A binder for this site had to suit a mixed surface, where exposed hydrophobic side chains lay among acidic and basic ones, spread over loops, helices and strands. The target was a ParB/Sulfiredoxin domain-containing protein from unclassified Acidobacteriota, possibly a single domain of it. All structures and outcomes here came from prediction, not measurement, and may not reflect real binding.

Target sequence: MKFTHHGLQIEMPDNWWTEARMSGFVPVFKAYRVNHSLFQNVREVPLEYVGPVSCNARVGIFSDSEEEGSARERVLRILRGFRFDDAIPPVEIVEGQAGYPYRYKLVHGAHRFYCSLAAGFKCVPSIEGCDGGEGSGIVRR

Starting minibinder, 65 residues: MKFRLNGIEFSPEAAKYLKLFVRIRNKHGKLSKEEKRRIFKIQKKRMKKEGIDKRAIRYLEDYFL

Each round edited the template, meaning the best design up to that point, and was judged against it. Edited residues always belong to the binder.

## Round 1: Leu5

With Leu5 changed to Gln, the binder appeared in the model to bind less tightly. Leu5, in the first strand, had rested against target Leu38 and Ala87, and the variant could not be placed reliably. A polar amide presumably suited these nonpolar neighbours poorly. The template was unchanged.

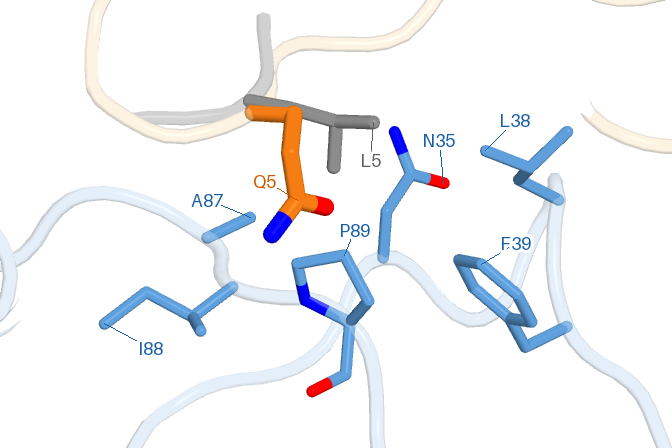
Leu5 to Gln is overlaid on the template's pose near target Leu38 and Ala87, with the old side chain gray, the new one orange and target residues blue. In every panel, a dashed line is a polar contact in that particular model; the text follows the consensus of the predictions, so the two can differ.

## Round 2: Leu5

Leu5 to Ile left the predicted hold on the target looser, and was dropped. No dependable pose emerged. Ile is as hydrophobic as Leu, so shape may have mattered, but the contacts did not reveal how.

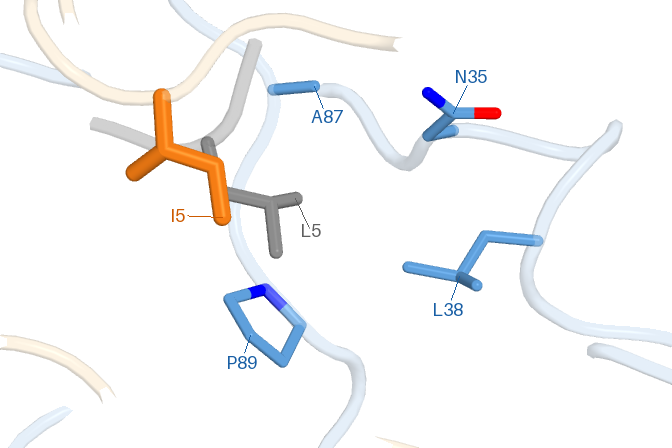
Leu5 to Ile is overlaid on the template's pose near target Leu38, Ala87 and Pro89.

## Round 3: Asn6

Put simply, Asn6 to Glu made the modelled binder stick more tightly. This loop residue exchanged a hydrogen bond to the backbone of target Arg77 for a salt bridge with that arginine. It kept its packing against target Arg77 and Ile88 and its backbone hydrogen bond with target Ala87. The new charge pair plausibly explained the gain, although binder Asp62 also picked up a salt bridge with target Arg141. Glu6 entered the template.

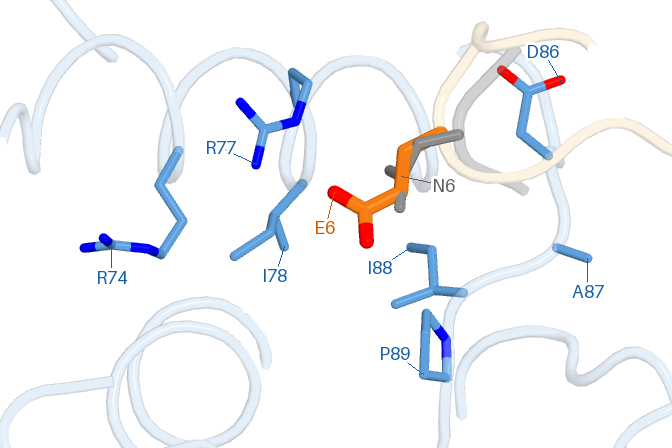
Asn6 to Glu is shown with target Arg77, Ala87 and Ile88.

## Round 4: Tyr63

With Tyr63 to Ile installed, the binder was predicted to be far inferior. Tyr63, in the third helix, had lain against target Pro89, whereas the variant had no trustworthy pose. Aromatic rings stack well on proline, and a shorter, branched side chain probably could not replace that flat face. Tyr63 stayed.

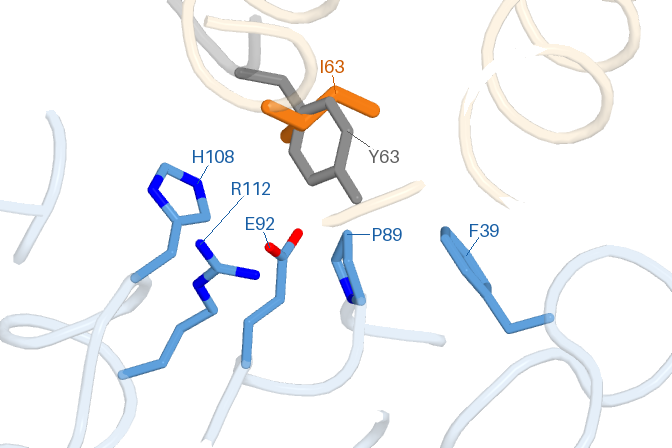
Tyr63 to Ile is shown with target Phe39, Pro89 and His108.

## Round 5: Glu6

Glu6 to Lys registered as a large predicted regression from the template. The model could no longer settle on a pose. The edit put a positive charge where Glu6 had paired with target Arg77, likely turning attraction into repulsion. Glu6 was retained.

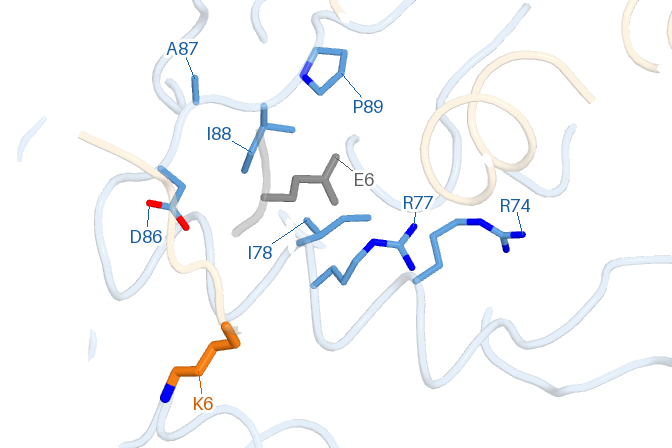
Glu6 to Lys is overlaid on the template's pose near target Arg74, Arg77 and Ile88.

## Round 6: Lys19

Per the model, Lys19 to Arg probably did not alter affinity. Both side chains reached from the first helix to pack against target Leu38, a contact that the aliphatic stem of either could presumably supply. The template kept Lys19.

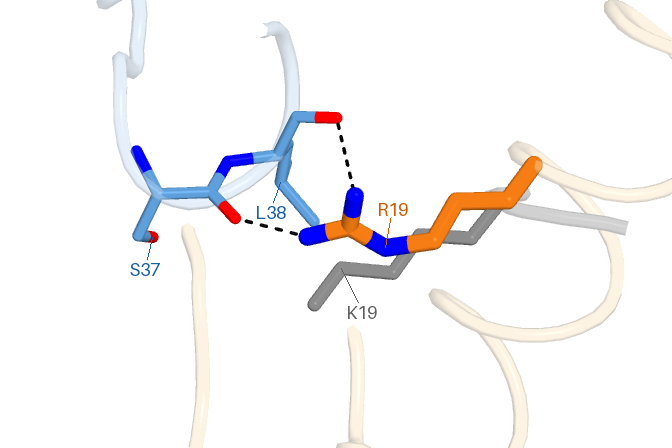
Lys19 to Arg is shown with target Ser37 and Leu38.

## Round 7: Arg4

With Arg4 changed to Asp, the binder appeared to bind much less tightly in the prediction. Arg4, in the first strand, had formed a salt bridge with target Asp86, and the variant lacked a credible pose. Two neighbouring carboxylates would be expected to repel. The edit was discarded.

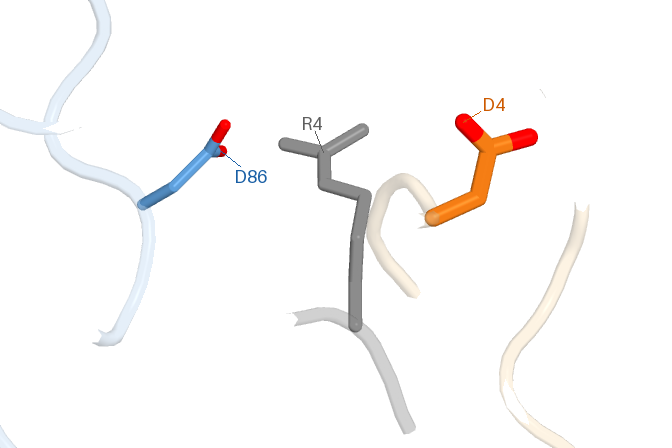
Arg4 to Asp is overlaid on the template's pose beside target Asp86.

## Round 8: Leu5

Leu5 to Val left the computed hold about as it was, and was not adopted. Val5 packed against target Pro89 in place of Leu38 and Ala87, apparently trading one nonpolar contact for another. Val branches like Ile, so branching alone did not explain round 2, which had also used an earlier template.

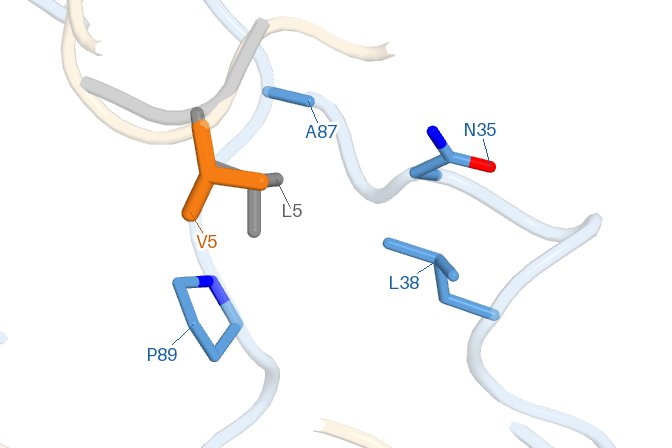
Leu5 to Val is shown with target Leu38, Ala87 and Pro89.

## Round 9: Glu6 and Glu61

Together, Glu6 to Lys and Glu61 to Lys made the modelled binder stick far less tightly. No reliable pose remained. Glu61, in the third helix, had only grazed target Arg141, while Glu6 had bridged to target Arg77. Lys6 alone had already caused a large loss, so the effect of Lys61 could not be judged. Neither was kept.

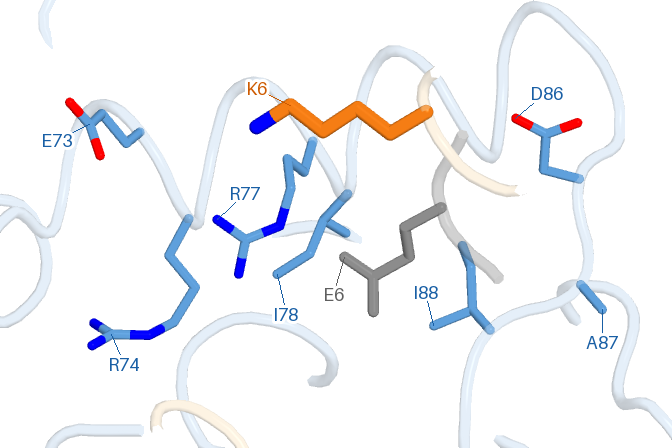
Glu6 to Lys is overlaid on the template's pose near target Arg74, Arg77 and Asp86.

## Round 10: Arg4

With Arg4 to Lys installed, the binder was predicted to be roughly equivalent. Lys4 lost the salt bridge with target Asp86 and merely brushed target Ala87. The bridge thus seemed dispensable, suggesting that Asp4 had suffered from its negative charge or short side chain more than from the missing pair. Arg4 remained.

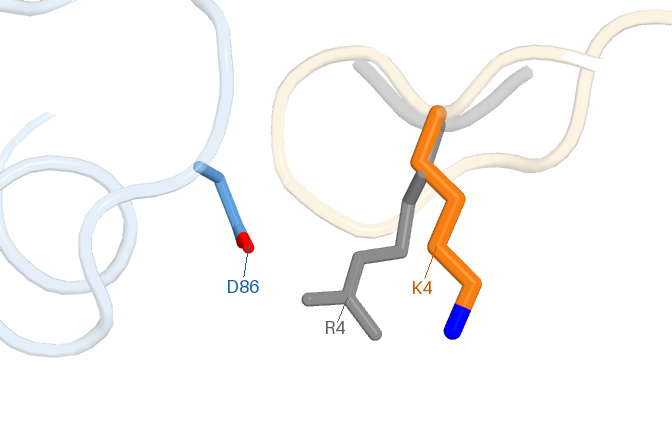
Arg4 to Lys is shown beside target Asp86.

## Round 11: Arg25 and Leu65

Arg25 to Gln with Leu65 to Phe amounted to a predicted regression, and both were dropped. Arg25, in the first helix, had bridged to target Glu92 and packed against target His108, but neutral Gln only skimmed them. At the C terminus, Phe65 lost a faint contact with target Arg141. Elsewhere, binder Lys36 neared the like-charged target Arg140, binder Lys33 lost its hydrogen bond to the backbone of target Glu67, and binder Tyr63 gained packing on target His108. The broken salt bridge was a plausible cause, though not an isolated one.

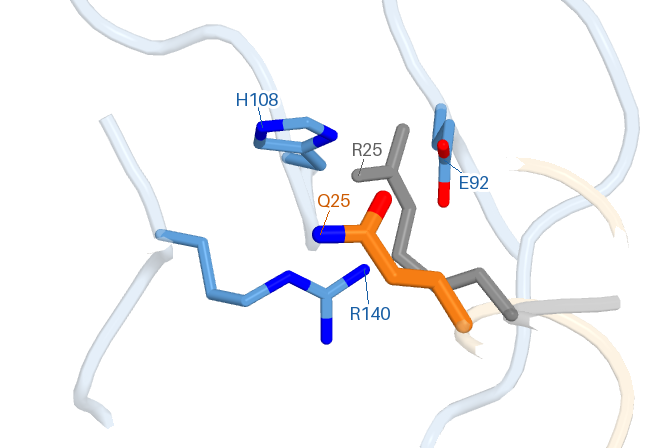
Arg25 to Gln is shown with target Glu92, His108 and Arg140.

## Round 12: Ser32 and Tyr59

Per the model, Ser32 to Thr with Tyr59 to Phe probably boosted affinity. Loop residue 32 went from no stable contact to a light touch on target Glu134. In the third helix, the ring at position 59 shifted from target Arg77 to Pro89, perhaps a better partner once the hydroxyl was gone. Binder Lys33 lost its hydrogen bond to target Glu67. The credit could not be divided, and both edits joined the template.

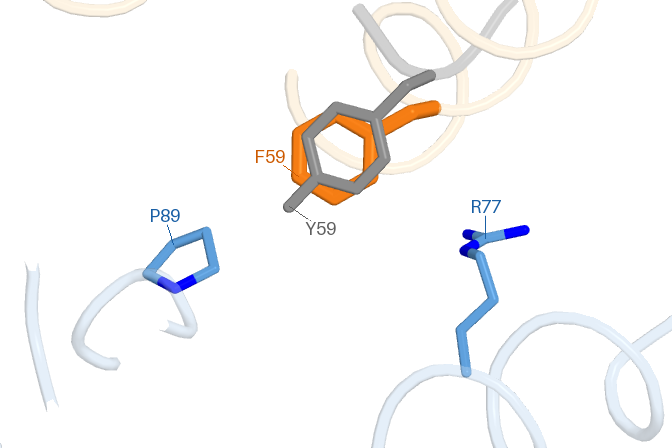
Tyr59 to Phe is shown with target Arg77 and Pro89.

## Round 13: Asn26

With Asn26 changed to Met, the binder appeared in the model to bind more tightly. Asn26, in the first helix, had grazed target Ile127, and Met26 grazed both that residue and target Glu128. Such marginal contacts did not explain the gain, though Met generally suits a helix better than Asn. Met26 was carried forward.

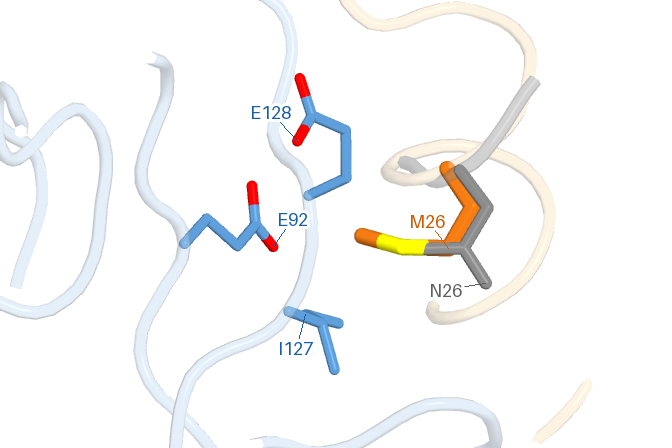
Asn26 to Met is shown with target Glu92, Ile127 and Glu128.

## Round 14: Arg25

Arg25 to Tyr left the predicted hold far looser. The salt bridge with target Glu92 and the packing on target His108 both vanished, and Tyr25 found no lasting partner. As with Gln, the position apparently missed a long, positively charged side chain. Arg25 stayed.

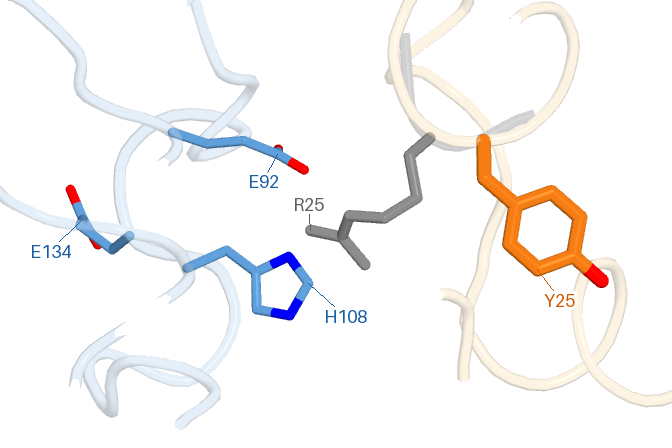
Arg25 to Tyr is shown with target Glu92, His108 and Glu134.

## Round 15: Leu5

Leu5 to Met made the modelled binder stick about as before. Met5 kept the contact with target Ala87 and added target Pro89, while binder Arg4 gained packing on target Asp86. The flexible, nonpolar side chain seemed to fit, but the extra contacts brought no advantage. Leu5 was retained.

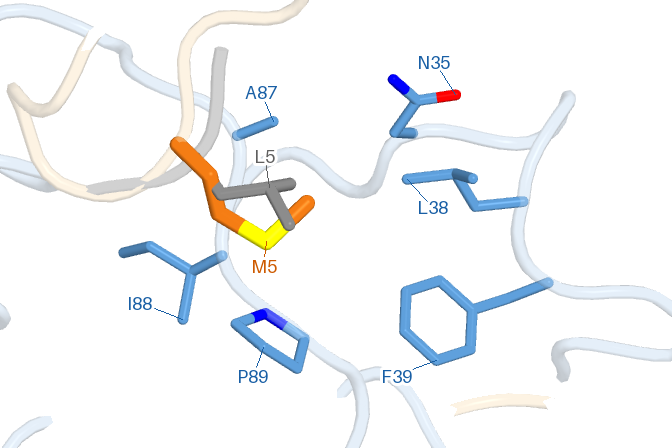
Leu5 to Met is shown with target Leu38, Ala87 and Pro89.

## Round 16: Phe3, Val22 and Lys33

With Phe3 to Val, Val22 to Ile and Lys33 to Arg installed, the binder was predicted to be superior. In the second helix, Lys33 had sat near the like-charged target Arg140, whereas Arg33 engaged target Glu134 through a salt bridge, packing and a backbone hydrogen bond. Ile22, in the first helix, preserved packing on target Leu38 and Phe39. Val3, in the first strand, gave up target Asn35 for a faint contact with Leu38, and binder Leu18 stopped packing on that target leucine. The new charge pair was an attractive explanation, but no variant tested it alone. All three entered the template.

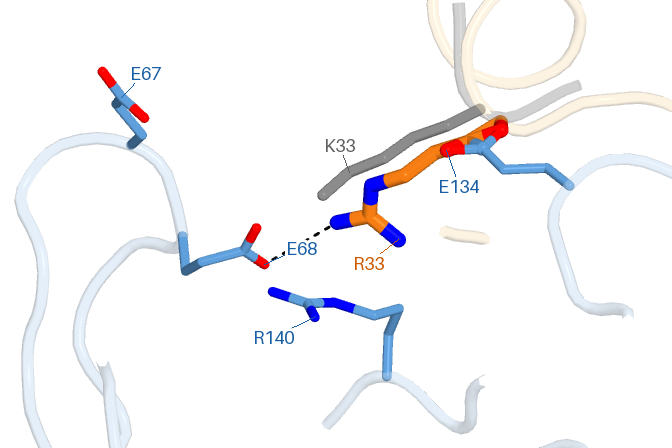
Lys33 to Arg is shown with target Glu67, Glu134 and Arg140.

## Round 17: Gly29, Lys36 and Glu61

Gly29 to Pro, Lys36 to Arg and Glu61 to Arg together registered essentially no predicted change. Pro29 turned a slight loop contact with target Cys130 into packing, and binder Arg33 gained a hydrogen bond to the backbone of target Glu67. However, Arg36, in the second helix, now brushed target Arg140, and Arg61 approached target Arg74. Repulsion may have offset the gains. None was adopted.

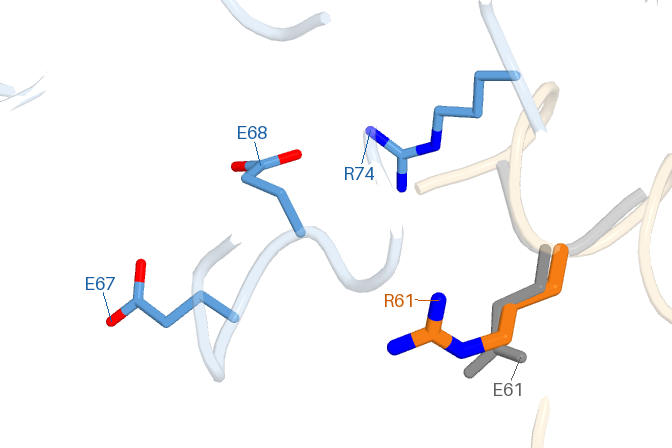
Glu61 to Arg is shown with target Glu67, Glu68 and Arg74.

## Round 18: Lys2

Per the model, Lys2 to Ser probably did not alter affinity. Neither residue at this N-terminal loop position made a persistent contact, although binder Leu18 regained its packing on target Leu38. The template kept Lys2.

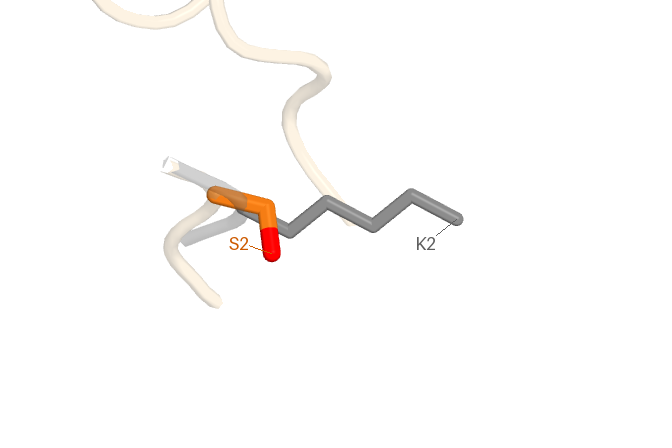
Lys2 to Ser is shown with no target residue near enough to draw.

## The resulting design

The best design was the template from round 16, carrying Phe3 to Val, Asn6 to Glu, Val22 to Ile, Asn26 to Met, Ser32 to Thr, Lys33 to Arg and Tyr59 to Phe. It was predicted to bind far better than the starting design, with a confidently modelled interface.

Final sequence: MKVRLEGIEFSPEAAKYLKLFIRIRMKHGKLTREEKRRIFKIQKKRMKKEGIDKRAIRFLEDYFL

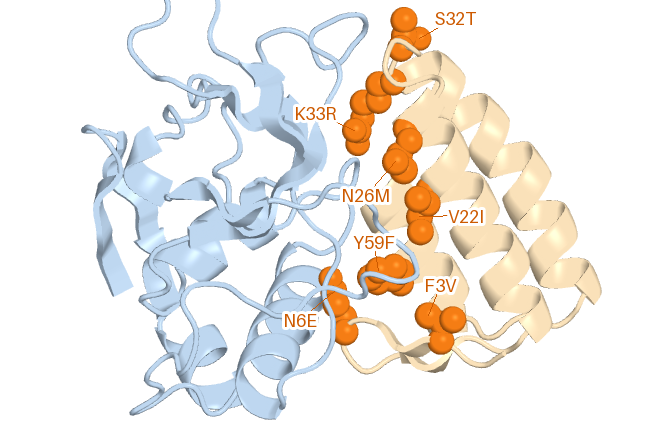
The final complex is shown with the target pale blue, the binder pale orange and the side chains that differ from the start as orange spheres.

## What the predictions favored

The predictions favored complementary charges around a nonpolar patch. The clearest preferences were for Glu at binder position 6, facing target Arg77, and Arg at position 25, facing target Glu92 and His108. Binder Asp62 also paired with target Arg77, and Arg33 with target Glu134, though neither was tested alone. Position 4, beside target Asp86, accepted Arg or Lys.

Target Pro89 was covered by aromatic rings at binder positions 59 and 63, with the better evidence for Tyr63. Target Leu38 and Phe39 were met by binder Ile22, with Lys or Arg at position 19 also resting on Leu38. Position 5 tolerated nonpolar Leu, Val or Met, while Met was preferred to Asn at position 26 for unclear reasons.

The predictions argued against Lys at binder position 6, Asp at 4, Gln or Ile at 5, Ile at 63, and replacing Arg25 with a neutral residue.